Mutations in an antibody Fv designed against a penicillinase repressor

The target was a penicillinase repressor from Eubacteriales, possibly a single domain of it. The site was a largely helical surface with adjoining loops, mixing charged and hydrophobic side chains.

Target sequence: MNSYYGLSEIEYELMQLFWQSDKELFFAEIVRYCNEQKGHDWAQTTIHTYLSRLIQKNVLTSSRKGYKRSYKAKVSEDELSGIWANKFIETSYENSVTKFLVSFTKKTKLSKEEIDHLHQFLDEQLPNDDSSI

Starting Fv: VH: EVQLVQSGGDLVQPGGSLRLSCAVSGFTISDFPMTWVRQAPGRGLEWVSLIVRNGQTNYADSVKGRFTISRDNSKNTLYLQMNSLRVEDTAVYYCARRMLVNSKENLVEYWGQGTLVTVSS VL: DIQMTQSPSALSASVGDRVTITCQASQDISYAVNWYQQKPGKAPKLLIYDTDNLQTGVPSRFSGGGSGTDFTFTISSLQPEDIATYYCHQAMMKPRTFGQGTKVELK

Co-folded model of the target and the binder:
Amino acid sequence: MNSYYGLSEIEYELMQLFWQSDKELFFAEIVRYCNEQKGHDWAQTTIHTYLSRLIQKNVLTSSRKGYKRSYKAKVSEDELSGIWANKFIETSYENSVTKFLVSFTKKTKLSKEEIDHLHQFLDEQLPNDDSSI
Amino acid sequence: EVQLVQSGGDLVQPGGSLRLSCAVSGFTISDFPMTWVRQAPGRGLEWVSLIVRNGQTNYADSVKGRFTISRDNSKNTLYLQMNSLRVEDTAVYYCARRMLVNSKENLVEYWGQGTLVTVSS
Amino acid sequence: DIQMTQSPSALSASVGDRVTITCQASQDISYAVNWYQQKPGKAPKLLIYDTDNLQTGVPSRFSGGGSGTDFTFTISSLQPEDIATYYCHQAMMKPRTFGQGTKVELK
Repeated sequence: MNSYYGLSEIEYELMQLFWQSDKELFFAEIVRYCNEQKGHDWAQTTIHTYLSRLIQKNVLTSSRKGYKRSYKAKVSEDELSGIWANKFIETSYENSVTKFLVSFTKKTKLSKEEIDHLHQFLDEQLPNDDSSI
Repeated sequence: EVQLVQSGGDLVQPGGSLRLSCAVSGFTISDFPMTWVRQAPGRGLEWVSLIVRNGQTNYADSVKGRFTISRDNSKNTLYLQMNSLRVEDTAVYYCARRMLVNSKENLVEYWGQGTLVTVSS
Repeated sequence: DIQMTQSPSALSASVGDRVTITCQASQDISYAVNWYQQKPGKAPKLLIYDTDNLQTGVPSRFSGGGSGTDFTFTISSLQPEDIATYYCHQAMMKPRTFGQGTKVELK
């Protein structure tokens, strides 16, 4: 079973709805998306459970709009990808980018072009004395 | 502009068959859920069938096993194949494009003009 | 099956009157009621979805409310072009069902 930045496959599918939406979505709209647009035939309580899990994982947020509740993504897919990568490096490589790169390159040979791009990128990341915040 | 143009209504005998068509323009038919709704003379509206974007289909119990919703993406056309017709299937049949909830532009429902199907002996 | 029961089945009102139609669902459907307008010889037109959201281009004199099983549809000031039959509808649960309709006429 593949992980999608720490989300289940169903959770990732639901986040794609919110990332692709040009508006906040009310619960009834989310139910119609799941059942009318995607054809899942899920019970409302099942959908509510998935939304609650996404909120607990800090990828979705909701707010009260009168007697209704609207939902939107709390983070973009790119932001989530970065959060997950940082957590992975923190837990598996003692927060060391160098240890990660050493382990990664045991299986993957970097091309000259990739090495040159890394050098350029890292040179751009070097702090001048004014970038210590 | 979005348009849904219906055809195929007729007078048929009980037990007969008929295929309704709904030709659409202004959008790609496979991008939206599509539905059939009918209205018997002097009666209210009754949902008949739905085809979702991925092609899965749903039917009202009253027509299940007798009616088939389908689409031809190359012709941008929705169909309702009606078999084993009964007198109680006599109605004006409407096709409609359901809204997409994740886009303000697509939060609009569009309906065809309706076509009459009469089932009588 | 979820029955949607409208009241009244017909009403007469004058231009400028406030018109209220109610719809009762046989089971809790939260706030997911839709309201359609149908003029004679024409296809239905969606006016309001999910209790209180107006479709684009629908005049602000139309409004909706309620939750659970009891819903209302209101025309704040009836206009001649509002003469039609109005239907409530739910698509949250199978089978998708309409109310029986309310015919609105000029007095």

All structures and outcomes reflect a computed view of the interface, and none was measured in the laboratory. Numbering is sequential along each chain, and Fv residues are marked VH or VL. Each step mutated the template, meaning the best design up to that point.

Step 1. According to the structural model, VH L107W with VL Y31W/N53W greatly decreased binding. In the template, VH L107 packed against target K23, VL N53 grazed target K68, and VL Y31 lay against target A28 and K68, hydrogen-bonding to the backbone of F27 and A28. The variant could not be placed reliably. The tryptophans may have been too bulky, but none could be singled out. The template was retained.

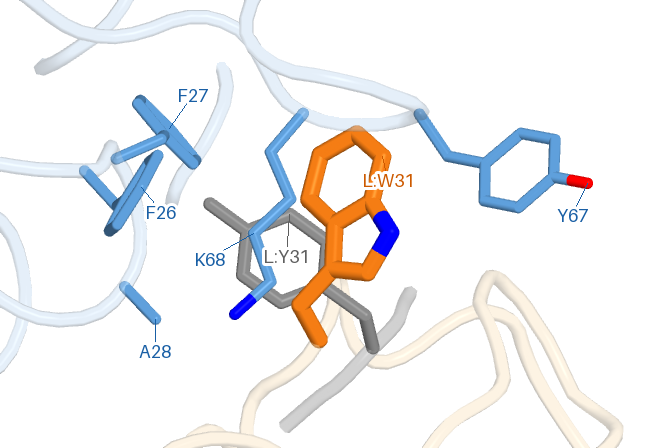
VL Y31W near target F27, A28 and K68, with the old side chain gray, the new one orange and target residues blue. In every panel, a dashed line is a polar contact in that particular model; a bond that most other predictions lack is treated as absent in the text.

Step 2. The Fv bearing VH V101I/S103Q was predicted to engage the target less tightly than the template. VH V101, in CDR-H3, had packed against target E29, R32 and Y33, with backbone hydrogen bonds to K23 and Q37. VH S103 had only brushed target D22. No dependable pose emerged, although the enclosed setting of the valine suggested little room for an extra carbon. The mutations were discarded.

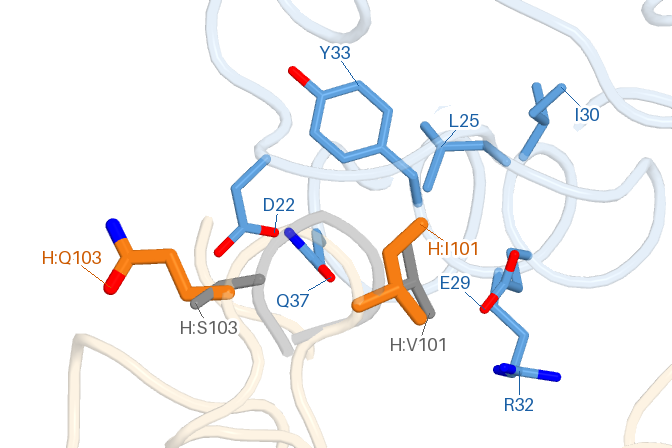
VH V101I/S103Q near target D22, E29, R32, Y33 and Q37.

Step 3. VH M99I/V101M probably caused a large loss in affinity, as modelled. VH M99 had been in marginal contact with target Q37, and the well-packed VH V101 was again lengthened. The binding geometry remained uncertain. Together with step 2, this suggested a site sized for valine, though accompanying mutations confounded both results. The template stood.

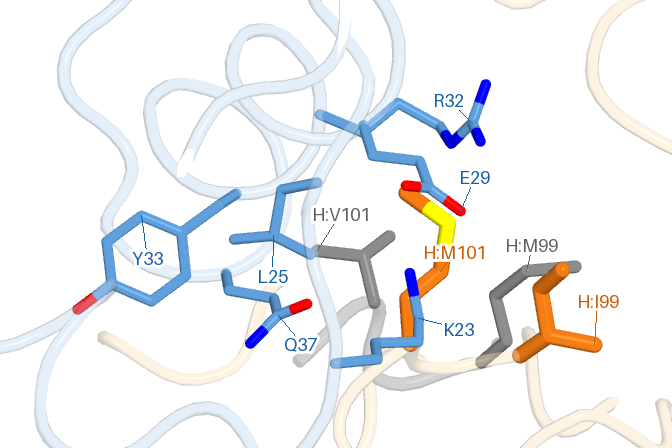
VH M99I/V101M laid onto the earlier pose, near target E29, R32, Y33 and Q37.

Step 4. The model indicated that VH N106S with VL Y31D increased binding. VL D31 gave up the tyrosine's contacts with target F27 and A28, but still packed against K68 and now formed a salt bridge with it. VH position 106 had no stable target contact before or after. Charge pairing with the lysine was the likelier explanation, although it was not tested alone. This variant became the template.

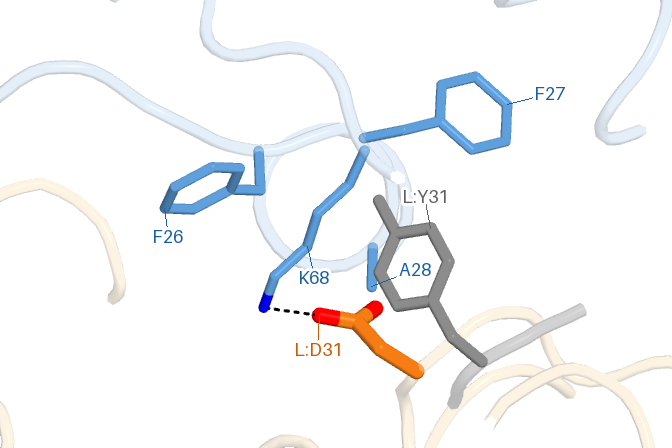
VL Y31D near target F27, A28 and K68.

Step 5. With VH S103D/K104R, the Fv was expected to bind less tightly than the template. VH K104 had packed against target K23 and made a backbone hydrogen bond to D22, which VH S103 touched lightly. Neither replacement held a persistent contact, so this stretch of CDR-H3 apparently lost its hold despite keeping a positive charge at 104. Neither mutation was kept.

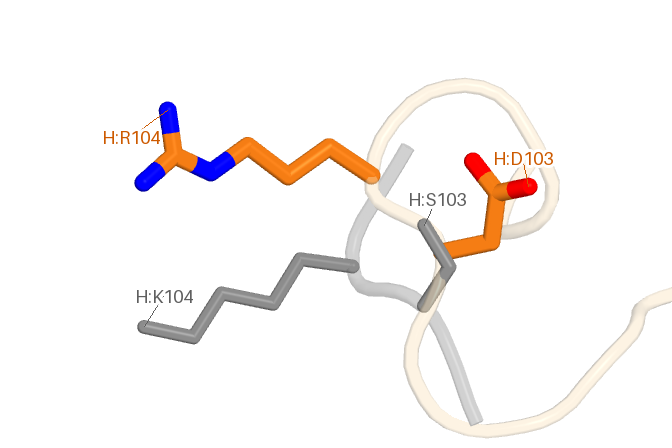
VH S103D/K104R with the old binder laid onto the new pose, where no target residue is close enough to be drawn.

Step 6. A gain in affinity was the likely result predicted for VH V52A/N58F with VL M93R. The smaller VH A52 kept its packing on target E36 but left G39, which VH F58 now covered, whereas the asparagine had made no steady contact. Glycine leaves the backbone exposed, which can suit a flat ring. VL M93 had barely reached target Q44, but the arginine formed a salt bridge with D41 and packed against W42 and A43. VH N54 also gained contacts with target Q37 and K38, and VH V101 with L17. Credit could not be divided, and all three mutations entered the template.

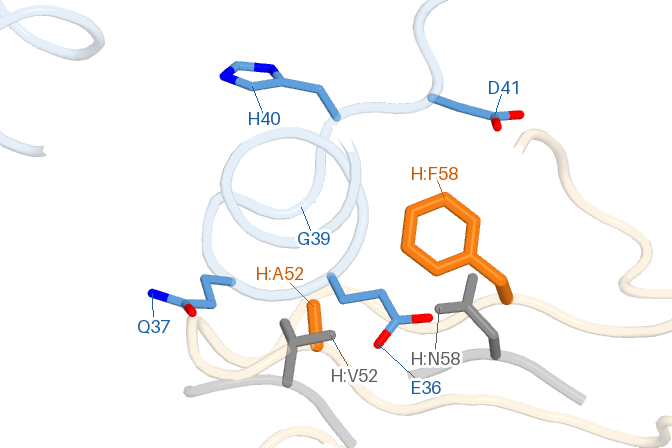
VH V52A/N58F near target E36, G39 and D41.

Step 7. According to the model, VL I29L/D50F sharply decreased binding. VL D50 had formed a salt bridge with target R32 and a backbone hydrogen bond to K68, despite lying near the like-charged E29. Phenylalanine packed against target A28, E29 and R32 but made neither bond, and VL L29 lost a faint contact with target Q44. Elsewhere, VH R98 came close to the like-charged target R32, and VH V101 and VL S30 lost packing. Nonpolar contact apparently could not replace charge pairing. The template was unchanged.

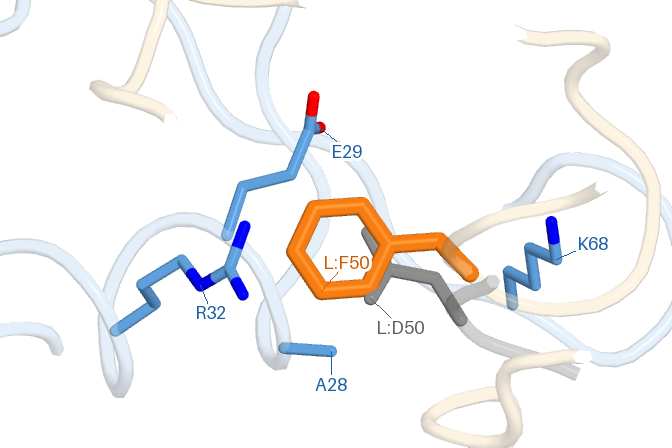
VL D50F near target A28, E29, R32 and K68.

Step 8. The Fv carrying VH L100V and VL D50V was predicted to engage the target far less tightly than the template. The first mutation shortened a side chain that had packed on target Q37, and the second removed the acidic partner of target R32. The model settled on no clear pose. The result agreed with a need for the aspartate, without isolating it, and the variant was dropped.

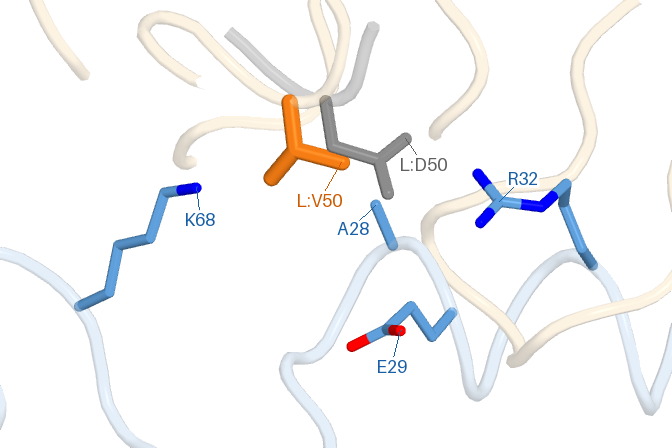
VL D50V laid onto the earlier pose, near target A28, E29, R32 and K68.

Step 9. For VL S30V/A32F, the prediction was a probable large loss in affinity. VL A32 had just touched target A28, whereas phenylalanine packed against F27, A28 and V31. However, VL V30 lost the serine's packing on target F27, VL D31 lost its contacts with target A28, and VH V101 left target L17. VH R98 again approached target R32. The ring may have gained its contacts by displacing its neighbours. The template was retained.

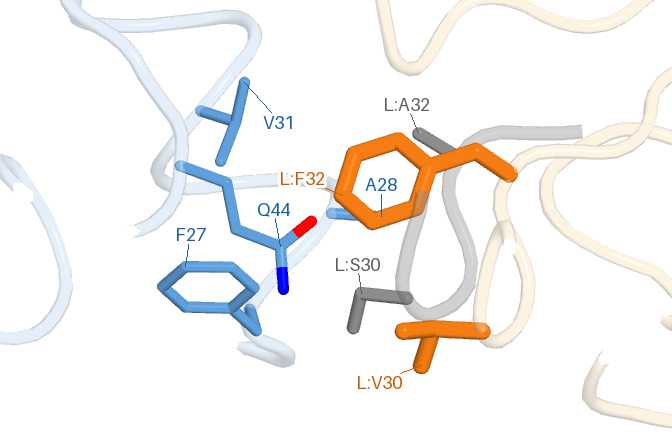
VL S30V/A32F near target F27, A28, V31 and Q44.

Step 10. In the structural model, VH N102Y with VL I29V left binding essentially unaffected. VH N102 had packed on and hydrogen-bonded to target S21, while tyrosine packed against Y33 instead. VL position 29 still only skimmed target Q44, and VL A32 gained packing on target A28. An aromatic contact seemed to offset a polar one, and the variant was not adopted.

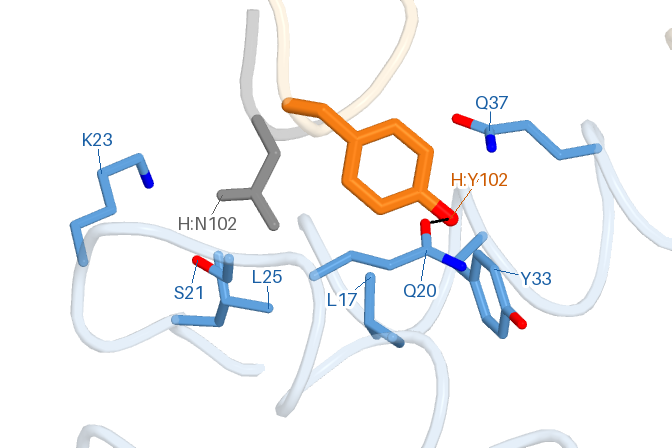
VH N102Y near target L17, S21 and Y33.

Step 11. The Fv bearing VH R98I and VL I29L was computed to bind far less tightly than the template. Isoleucine could not reproduce the salt bridge from VH R98 to target E36, whereas VL I29 had been peripheral. No reliable complex was obtained. Loss of the bridge was a plausible cause, but VL I29L had also been present in step 7 and could have contributed. Both mutations were discarded.

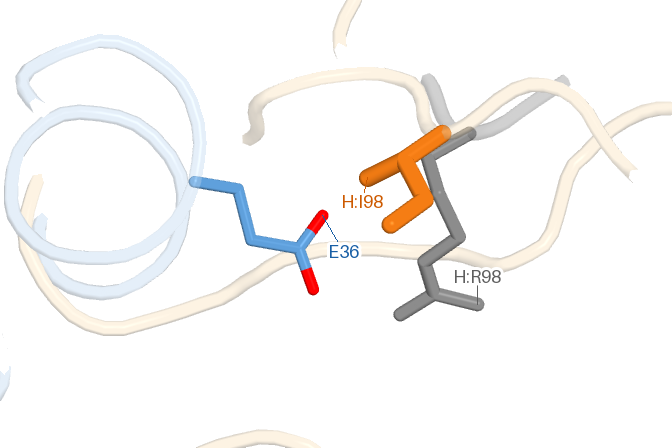
VH R98I laid onto the earlier pose, near target E36.

Step 12. VH L50E with VL D31K probably cost a great deal of affinity, by the model's estimate. VH L50 had packed on target E36, and VL D31 had paired with target K68 and hydrogen-bonded to the A28 backbone. The Fv moved to a different pose, in which VH E50 had no lasting contact and VL K31 merely grazed target T46. Each mutation would have put like charges together in the earlier pose, which may explain the shift. The template stood.

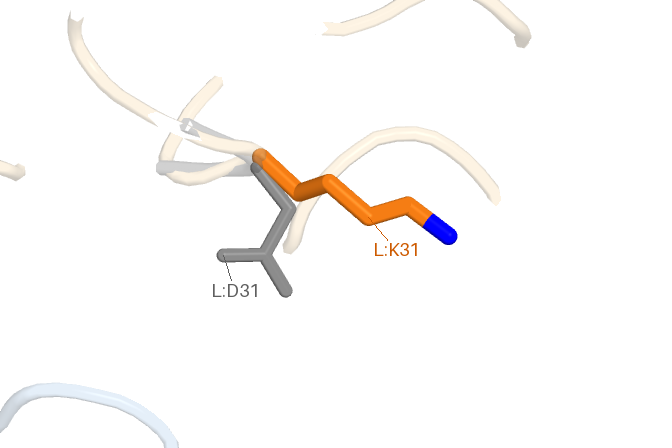
VL D31K with the old binder laid onto the new pose, where no target residue is close enough to be drawn.

Step 13. According to the model, VL I29V/R96Y increased binding. VL Y96 replaced the arginine's salt bridge to target E36 with a hydrogen bond and packing, while VL V29 lost the slight contact with target Q44. With VH R98 already countering the glutamate's charge, a neutral donor with a packing surface may have suited it better. VL I29V had been part of the neutral step 10, which pointed to the tyrosine without proving its role. This variant became the template.

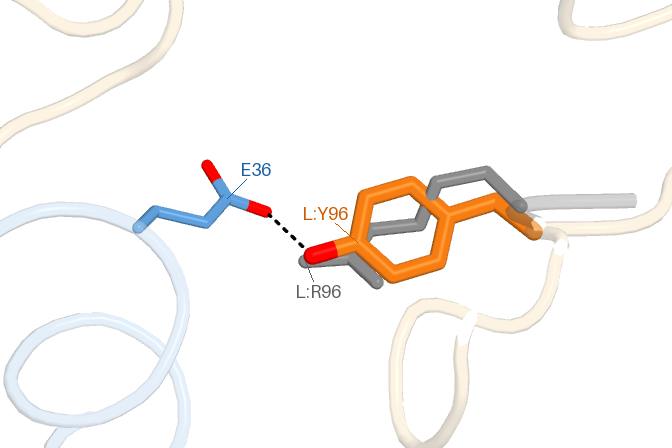
VL R96Y near target E36.

Step 14. With VH L100I and VL S30L, the Fv was expected to engage the target about as tightly as the template. VH position 100 still packed on target Q37 and VL position 30 on target F27, while VL A32 gained packing on target A28. Both positions appeared to tolerate these replacements, which were not carried forward.

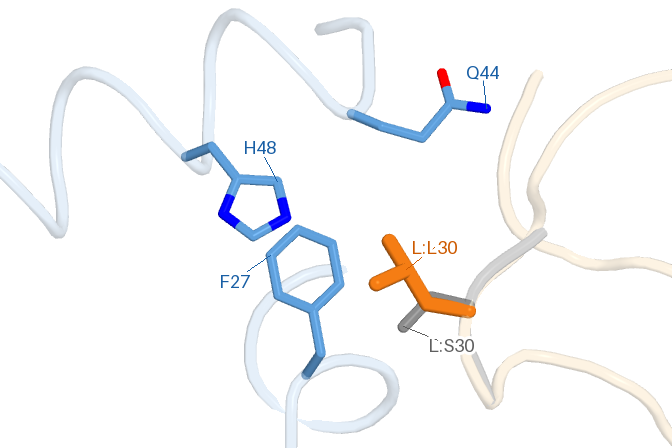
VL S30L near target F27, Q44 and H48.

The best design overall was that of step 13, carrying VH V52A/N58F/N106S and VL I29V/Y31D/M93R/R96Y. It was predicted to bind far better than the starting Fv, with a confidently modelled interface.

Final Fv: VH: EVQLVQSGGDLVQPGGSLRLSCAVSGFTISDFPMTWVRQAPGRGLEWVSLIARNGQTFYADSVKGRFTISRDNSKNTLYLQMNSLRVEDTAVYYCARRMLVNSKESLVEYWGQGTLVTVSS VL: DIQMTQSPSALSASVGDRVTITCQASQDVSDAVNWYQQKPGKAPKLLIYDTDNLQTGVPSRFSGGGSGTDFTFTISSLQPEDIATYYCHQAMRKPYTFGQGTKVELK

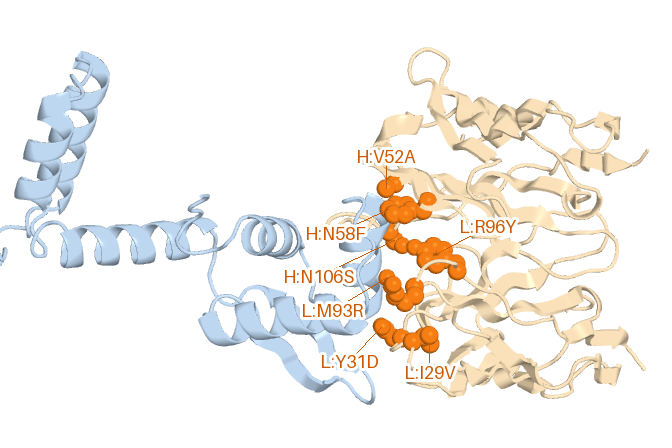
The final complex, with the target pale blue, the binder pale orange and side chains that differ from the start as orange spheres.

Although no mutation was tested alone, the predictions favored matching this target's charges. Target K68 took acidic partners at VL 31 and 52, and target R32 an aspartate at VL 50. Target E36 was held by arginine at VH 98 and tyrosine at VL 96, with nonpolar packing from VH P33, L50 and A52. The target loop from K38 to A43 suited an aromatic ring at VH 58, hydrogen bonding from VH N54, and long basic side chains in CDR-L3, where VL K94 paired with target D41 and VL R93 finally contributed packing alone. Valine at VH 101 fitted against target L17, L25, E29 and Y33, and VL M92 against target F27, V31 and Q44.

The predictions disfavored variants that removed the charge at VL 50 or VH 98, placed like charges opposite target K68 or E36, enlarged VH 101, altered VH 103 and 104 together, or put bulky rings at VL 31 or 32.